# Antibody substitutions at the interface with an RlmN N-terminal domain protein

The target is a dual-specificity RNA methyltransferase RlmN N-terminal domain-containing protein from a Gammaproteobacteria bacterium: MLSAKKQNLLGLSRAKLNTLFNELGEKSFRADQVMKWIHQRGVTDIDAMTDISKSLREILKERTEIRLPKIVEDFPFQRWKLQVDHRS

The starting binder is an antibody Fv: VH: EVQLQQSGVELVRAGSSVKMSCKASGYTSLVYAINWVKQRPGQGLEWIGYNVPRNGHATYNEKFKGKTTLTVDKSSNTAYMQLRSLTSEDSAVYFCARGELFFGKSFFDYWGQGTTLTVSS VL: DIQMTQIPSSLSASLGDRVSISCRASQDIGNNLNWYQQKPDGTIKLLIYFASNLQSGVPSRFSGSGSGTDYSLTISNLEQEDIATYFCQQYINLRSTFGGGTKLEIK

Folding the sequences together gives this model.
């Protein structure tokens, strides 16, 4: 059964994502592109990452997911959005 | 079901080249790489290398650079290993085995039946 | 290269015995170690992955243990079908090396 828990991309460091991409035959700037989609653009649909090749997106969909942390109802603060938008 | 079907027995002369195949079936994921492993009679196993399935690039054990060329044909789901400048030390059984390229998980969960190569003088 | 020293090189035991095979790495490999069985006809299958996880379809009398540089494969209640050569494999950085093998015979 291959429905084992998918790796959450939000939990990966840039270094770990870069290691994975090197294993899959990608350059490190592709890891930066994916990190940007997730953390700066807030995308959770891997197929929306149109600058990432279809074959890489298929592997990512197969083995990973983008699971946002559940935000308890707290209208004054959007901490998760600030963490996603921070960086680079 | 996953199957790795290897090409048949090879009897070749020293100094020549040989190309053997490993046809994969029963899966479509590009996360799996075909690895090659050498076993000389009565001896252990030596890892040779693999091809990255998405782009065909080969990674080699340094010991086998210059001796081997690893290629893949995506349209037939077949991996190939060419051995050149054959000597008696190349006489061995060669296995292909499937391993995952996902965070360093190199579990060879399916193996081919092996191809026996005999190099004669 | 990470060297794998496997002991013993051969082993003779009786049906029903418990046997253990040792595999030592030249450096810490962080449980990145698998065990394989090669039957007398030459066929190879995965038994144990990531030091201690039993592969699907493998009898529970097989178990793996260890950490760091020292690892073991244990076969309890030895059966005739367990006649084989057993190999450990480290796979750090997707660059595998194997132990020298342990040939198991039944008396």
């Amino acid at each position: 059964m291959l429905s084992a828990k998918k790796q959450n991309l939000l939990g990966l460091s840039r270094a770990k994502l870069n290691t994975l991409f090197n294993e899959l035959g990608e350059k490190s700037f592709r890891a930066d592109q994916v990190m940007k989609w997730i953390h700066q653009r807030g995308v959770t649909d891997i197929d929306a990452m149109t600058d990432i090749s279809k074959s890489l997106r298929e592997i990512l969909k197969e083995r990973t997911e983008i699971r946002l942390p559940k935000i308890v109802e707290d209208f004054p603060f959007q901490r998760w959005k600030l963490q996603v938008d921070h960086r680079s | 079901e996953v199957q790795l079907q290897q090409s048949g027995v090879e009897l070749v002369r020293a100094g020549s080249s040989v190309k053997m195949s490993c046809k994969a079936s029963g899966y479509t994921s590009l996360v799996y790489a075909i690895n090659w492993v050498k076993q000389r009679p009565g001896q252990g196993l030596e890892w040779i290398g693999y091809n990255v399935p998405r782009n065909g690039h080969a990674t080699y054990n340094e010991k086998f650079k210059g001796k081997t060329t690893l290629t893949v044909d995506k349209s037939s789901n077949t991996a190939y290993m060419q051995l050149r400048s054959l000597t008696s030390e190349d006489s061995a059984v060669y296995f292909c085995a499937r391993g995952e390229l996902f965070f360093g998980k190199s579990f060879f969960d399916y193996w081919g039946q092996g191809t026996t190569l005999t190099v004669s003088s | 290269d990470i060297q794998m020293t496997q002991i013993p090189s051969s082993l003779s035991a009786s049906l029903g015995d418990r046997v253990s095979i040792s595999c030592r790495a030249s450096q810490d490999i962080g449980n990145n170690l698998n065990w394989y069985q090669q039957k007398p006809d030459g066929t190879i299958k995965l038994l144990i992955y990531f030091a201690s996880n039993l592969q699907s379809g493998v009898p529970s009398r097989f178990s793996g243990s260890g950490s760091g540089t020292d690892y073991s494969l244990t076969i309890s209640n030895l059966e005739q079908e367990d006649i084989a050569t057993y190999f450990c494999q480290q796979y750090i950085n997707l660059r595998s090396t194997f132990g020298g093998g342990t040939k198991l015979e039944i008396k």

Numbering is sequential along each chain. Antibody residues are marked heavy or light, and all others belong to the target. Every structure and binding effect here is computed by a predictive model, and none is measured.

The starting site combines hydrophobic helix residues (Leu20, Leu24, Ile59) with charged ones (Glu23, Glu26, Glu62, Arg63). CDR-H3 covers Leu20, Glu23 and Arg63, CDR-H2 meets Leu24 through Glu26, and CDR-H1 lies along Ile59 and Glu62.

## Heavy N55R and L101W

Heavy Asn55 hydrogen-bonds to the Gly25 backbone, and heavy Leu101 rests against Glu23. The double change is predicted to hurt binding badly. No reliable pose emerges, so contacts cannot show which larger side chain is responsible.

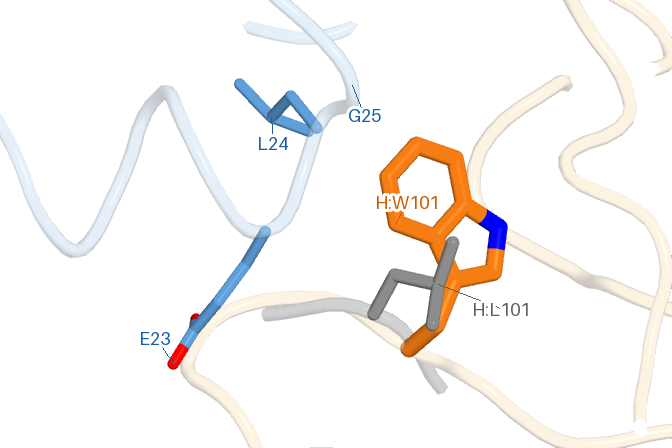
Heavy L101W beside Glu23, Leu24 and Gly25, with the old side chain gray, the new one orange and target residues blue. Each close-up shows one of several predicted models, with close polar atoms joined by dashes; only those that persist from model to model count as bonds in the text.

## Heavy L101I and F103I

Heavy Leu101 touches Glu23, while heavy Phe103 fits among Gln7, Leu12, Lys16 and Leu20. Versus the best design so far, this mutant is predicted to be the weaker binder. The pose shifts, heavy Ile101 moves to Leu24, and heavy Ile103 keeps only Leu20. Isoleucine may be too short to cover the ring's patch.

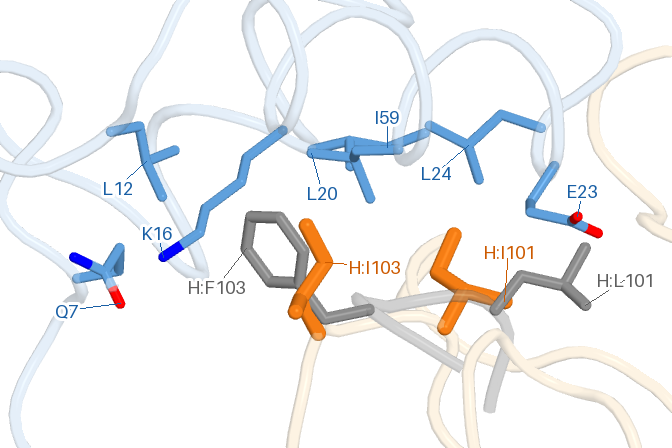
Heavy L101I and F103I with Gln7, Leu12, Lys16, Leu20, Glu23 and Leu24.

## Heavy Y32N and L101Y

Here the substitutions replace heavy Tyr32, which hydrogen-bonds to Arg63, and heavy Leu101, next to Glu23. Predicted binding is greatly diminished. The antibody cannot be placed with confidence, leaving the cause open.

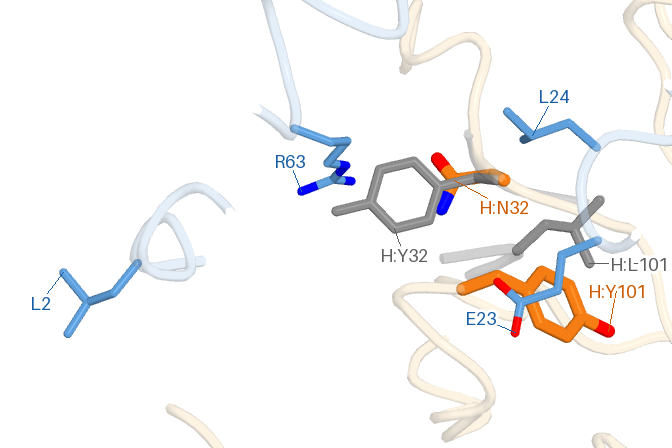
Heavy Y32N and L101Y with Leu2, Glu23, Leu24 and Arg63.

## Light L94K

This mutant puts lysine in place of light Leu94, a CDR-L3 contact with Glu23, and as modeled it appears to impair binding. Its pose is uncertain. A positive charge near this glutamate is apparently not enough in the starting design.

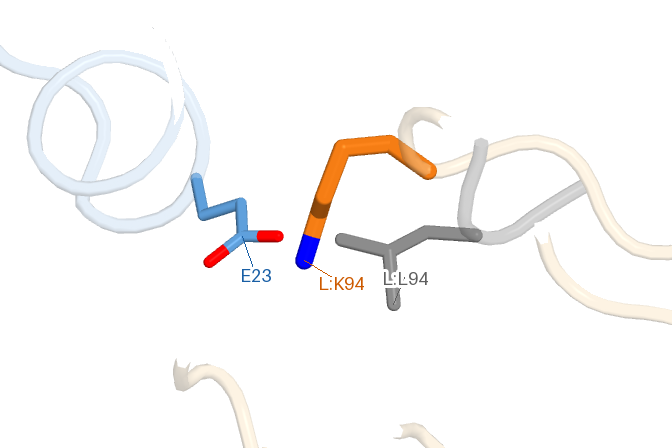
Light L94K beside Glu23.

## Heavy S29Y and F103L

Heavy Ser29 hydrogen-bonds to Glu62, and heavy Phe103 covers the patch around Leu12 and Leu20. Changing both is expected to hurt binding severely. No dependable pose results, and either crowding near Glu62 or loss of the ring could be responsible.

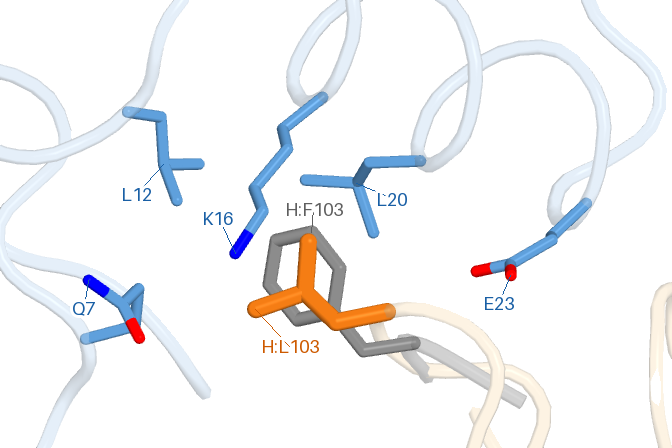
Heavy F103L with Gln7, Leu12, Lys16, Leu20 and Glu23.

## Heavy V52I and R54T

Heavy Val52 touches Leu24. Heavy Arg54 forms a salt bridge with Glu26, hydrogen-bonds to Ser53, Ser55 and the Leu24 backbone, and lies against Leu56 and Ile59. Compared with the best design so far, the mutant is predicted to be the weaker binder. Heavy Ile52 still reaches Leu24, but heavy Thr54 retains only Ile59, making the lost polar network the likelier cause.

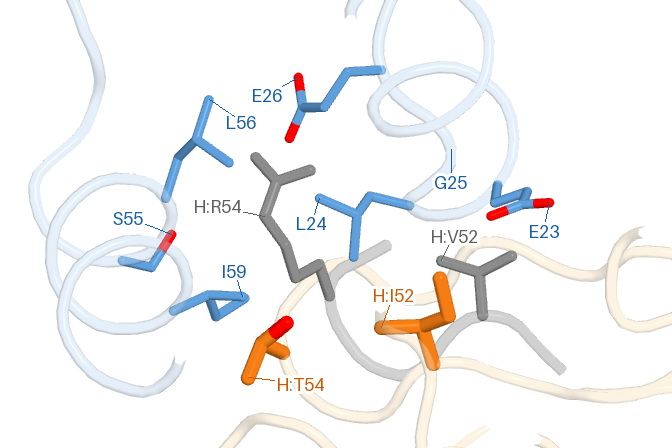
Heavy V52I and R54T with Leu24, Glu26, Ser55, Leu56 and Ile59.

## Heavy Y32R and F103I

Here heavy Tyr32, a partner of Arg63, changes along with heavy Phe103 on the Leu20 patch. Modeled binding is sharply diminished. With no trustworthy pose, repulsion from Arg63 and poorer hydrophobic packing remain guesses.

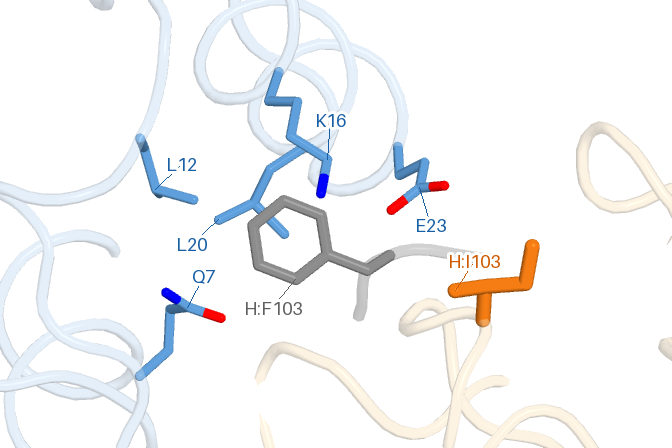
Heavy F103I laid onto the earlier design's pose, with Gln7, Leu12, Lys16 and Leu20.

## Heavy R54Y and light L94F

This mutant replaces heavy Arg54, the salt-bridge partner of Glu26, and light Leu94, beside Glu23. As modeled, it appears to enhance binding, and both substitutions are carried forward.

In a shifted pose, heavy Tyr54 hydrogen-bonds to Glu26 and lies against Ser55 and Ile59, while light Phe94 touches Leu20 and Glu23. Heavy Tyr50 gains a bond to the Glu23 backbone, and heavy Tyr32 loses its bond to Arg63. Tyrosine plausibly offers the reach that threonine lacks, but neither substitution can be credited alone.

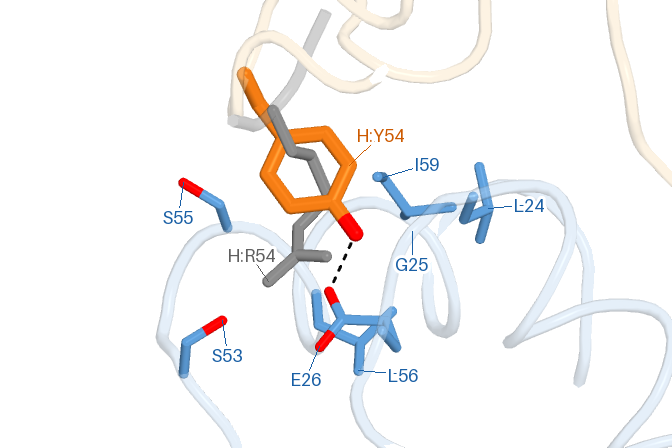
Heavy R54Y with Leu24, Glu26, Ser55 and Ile59.

## Heavy F102Y

Heavy Phe102 in CDR-H3 now contacts Leu20, Ile59 and Arg63. Adding a hydroxyl is predicted to help binding, and the substitution is kept. Heavy Tyr102 retains only Arg63 of the three, but the backbones of heavy Leu101 and heavy Phe103 gain hydrogen bonds to Arg63 and Glu23, respectively. The more polar ring may seat the whole loop better.

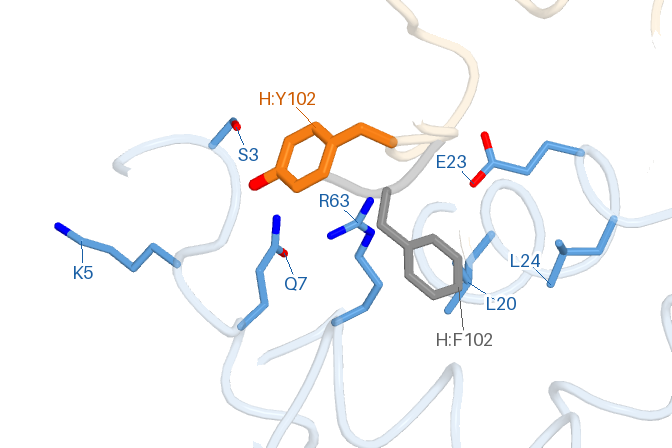
Heavy F102Y with Ser3, Leu20, Glu23 and Arg63.

## Heavy S29T and F103Y

Heavy Ser29 bonds to Glu62, and heavy Phe103 now touches Gln7, Lys16, Leu20 and Arg63. Versus the best design so far, this mutant is expected to be a much weaker binder. It has no convincing pose. The hydrophobic patch may reject a hydroxyl, although the threonine could also matter.

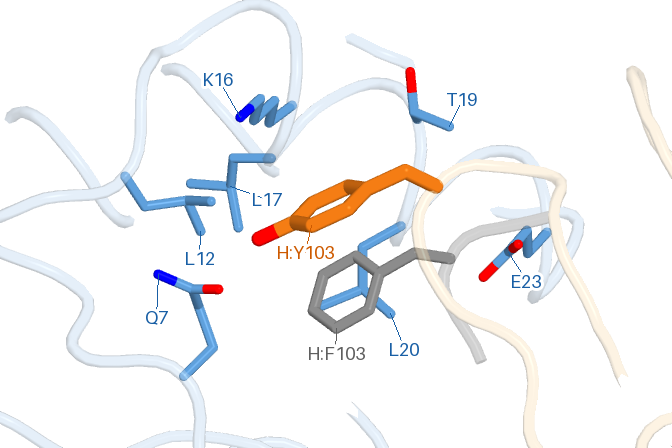
Heavy F103Y with Gln7, Leu12, Lys16, Leu17 and Leu20.

## Heavy F103L

Here heavy Phe103, with those same contacts, is examined alone. Predicted binding is greatly diminished by leucine, and the pose becomes unreliable. Since leucine is also hydrophobic, the patch probably needs the size and flat shape of the ring.

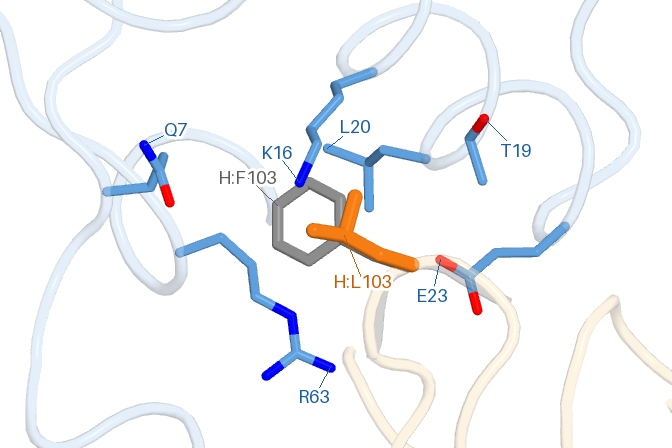
Heavy F103L with Gln7, Lys16, Leu20 and Arg63.

## Heavy Y50F and F103Q

This mutant removes the hydroxyl of heavy Tyr50, which bonds to the Glu23 backbone, and takes the heavy Phe103 ring off Leu20. It is predicted to impair binding severely. No clear pose remains, plausibly because a hydrogen bond and a hydrophobic anchor are lost together.

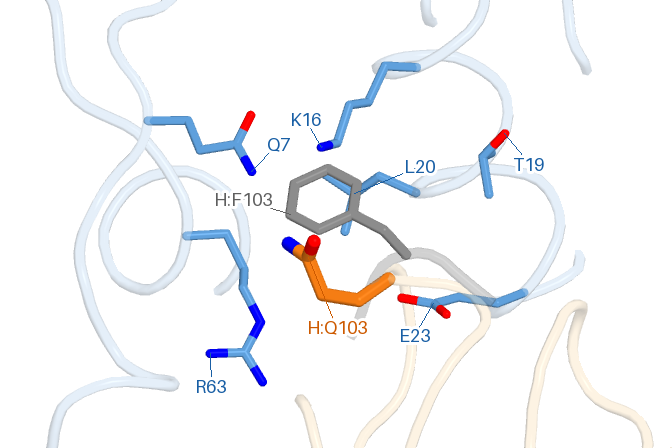
Heavy F103Q laid onto the earlier design's pose, with Gln7, Lys16, Leu20 and Arg63.

## Light Y91R and F94K

Light Tyr91 has no consistent target contact, while light Phe94 now rests on Thr19, Asn22 and Glu23. The paired change is predicted to help binding, and both substitutions are carried forward.

Light Arg91 forms a salt bridge with Glu23. Light Lys94 touches Asn22 and Glu23, hydrogen-bonding to the Asn22 backbone and, through its own backbone, to Glu23. Two CDR-H3 backbone bonds to Glu23 disappear, while heavy Phe103 gains Leu12 and Leu17. Because lysine alone at light 94 fares worse in the starting design, the gain may come from the arginine or depend on the altered surroundings.

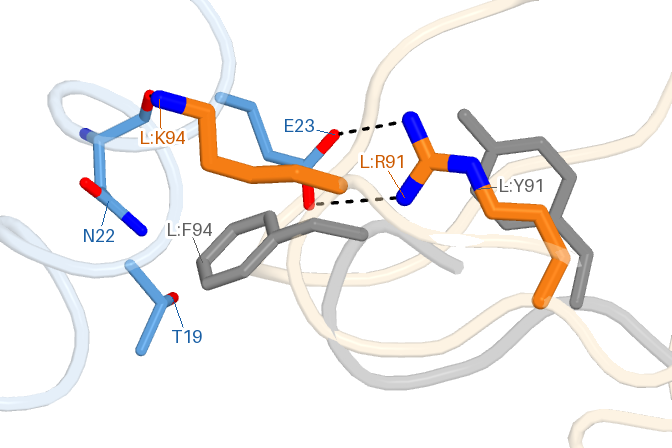
Light Y91R and F94K with Thr19, Asn22 and Glu23.

## Heavy S29R and F103Q

Heavy Ser29 bonds to Glu62, and heavy Phe103 nestles against Leu12, Leu17 and Leu20. Against the best design so far, the mutant is predicted to be a far weaker binder. Its pose is unresolved, but a polar amide would likely suit those leucines poorly.

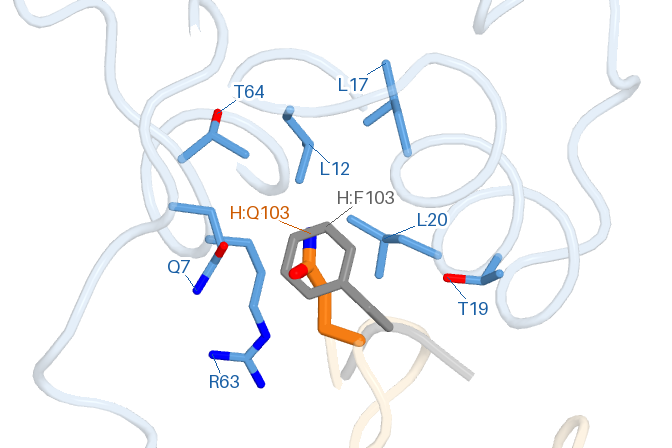
Heavy F103Q laid onto the earlier design's pose, with Leu12, Leu17, Leu20 and Arg63.

## Heavy F103L and light Y49D

Here heavy Phe103, on its leucine patch, changes together with light Tyr49, a framework residue touching Leu2. Computed binding is strongly diminished. Heavy Leu103 keeps Gln7, Leu12 and Leu20 but misses Lys16, Leu17 and Arg63, and light Asp49 makes no lasting contact. Both losses may contribute.

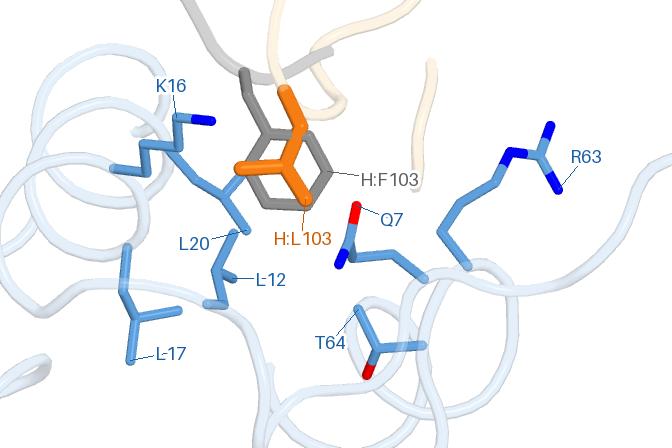
Heavy F103L with Gln7, Leu12, Lys16, Leu17, Leu20 and Arg63.

## Heavy L101R

Heavy Leu101 leans on Glu23 and bonds through its backbone to Arg63. Arginine is modeled in its place, and it appears to impair binding greatly. It does form a salt bridge with Glu23, but heavy Leu30 loses Ser55 and Ile59, and heavy Val31 loses Glu62. With light Arg91 already paired to Glu23, another charge may add little while unsettling CDR-H1.

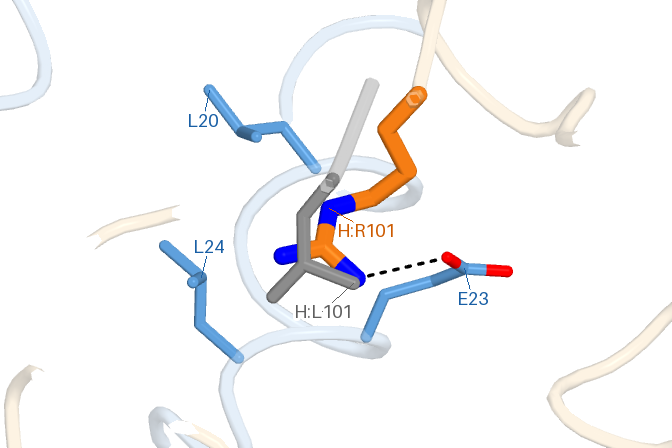
Heavy L101R with Leu20, Glu23 and Leu24.

## Heavy L30W and Y102F

Heavy Leu30 contacts Ser55 and Ile59. Heavy Tyr102 now touches Leu2, Ser3 and Arg63 and hydrogen-bonds to the Ser3 backbone. The change is expected to hurt binding badly. Heavy Trp30 only grazes the helix, heavy Phe102 returns to Leu20 and Ile59, and heavy Leu101 loses its bond to Arg63. This fits a role for the hydroxyl in positioning CDR-H3, though tryptophan may also be too bulky.

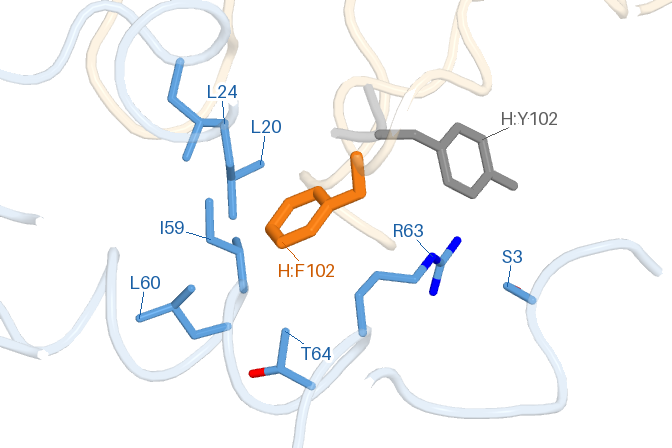
Heavy Y102F with Ser3, Leu20, Ile59, Leu60 and Arg63.

## Heavy Y50F and Y54F

Heavy Tyr50 hydrogen-bonds to the Glu23 backbone, and heavy Tyr54 to Glu26. Versus the best design so far, this mutant is expected to be much the weaker binder. No reliable pose is found. Only two hydroxyls are removed, which suggests that at least one is important.

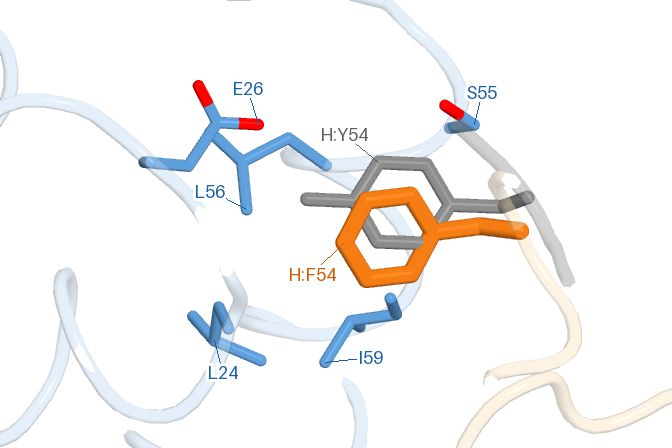
Heavy Y54F with Leu24, Glu26, Ser55, Leu56 and Ile59.

## Heavy R54Y and F102Y with light Y91R and L94K

The best design overall carries these four substitutions and is predicted to bind far better than the start, with a confidently modeled interface: VH: EVQLQQSGVELVRAGSSVKMSCKASGYTSLVYAINWVKQRPGQGLEWIGYNVPYNGHATYNEKFKGKTTLTVDKSSNTAYMQLRSLTSEDSAVYFCARGELYFGKSFFDYWGQGTTLTVSS VL: DIQMTQIPSSLSASLGDRVSISCRASQDIGNNLNWYQQKPDGTIKLLIYFASNLQSGVPSRFSGSGSGTDYSLTISNLEQEDIATYFCQQRINKRSTFGGGTKLEIK

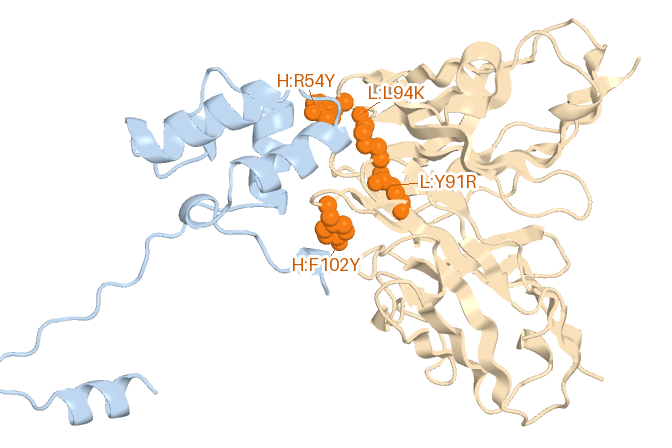
The final complex, with the target pale blue, the binder pale orange and side chains that differ from the start as orange spheres.

## What this target wants from a binder

The predictions favor phenylalanine at heavy 103, against Leu12, Leu17 and Leu20. Every mutant replacing it fares worse, although only leucine is tested alone. Next door, they prefer tyrosine at heavy 102, reaching Ser3 and Arg63, and leucine at heavy 101.

Around this core, they favor polar partners for the target's charges. Tyrosines at heavy 50 and 54 bond to the Glu23 backbone and Glu26, and light Arg91 and light Lys94 together engage Glu23 and Asn22. Heavy Ser29 meets Glu62, heavy Glu100 pairs with Arg63, and heavy Leu30 and heavy Val31 cover Ile59, though none of these four is tested individually.

The predictions argue against shrinking heavy 103 or making it polar, shortening heavy 54, removing both CDR-H2 tyrosine hydroxyls, or placing arginine at heavy 101. Positive charge near Glu23 is favored as the light-chain pair, which leaves the surrounding packing intact.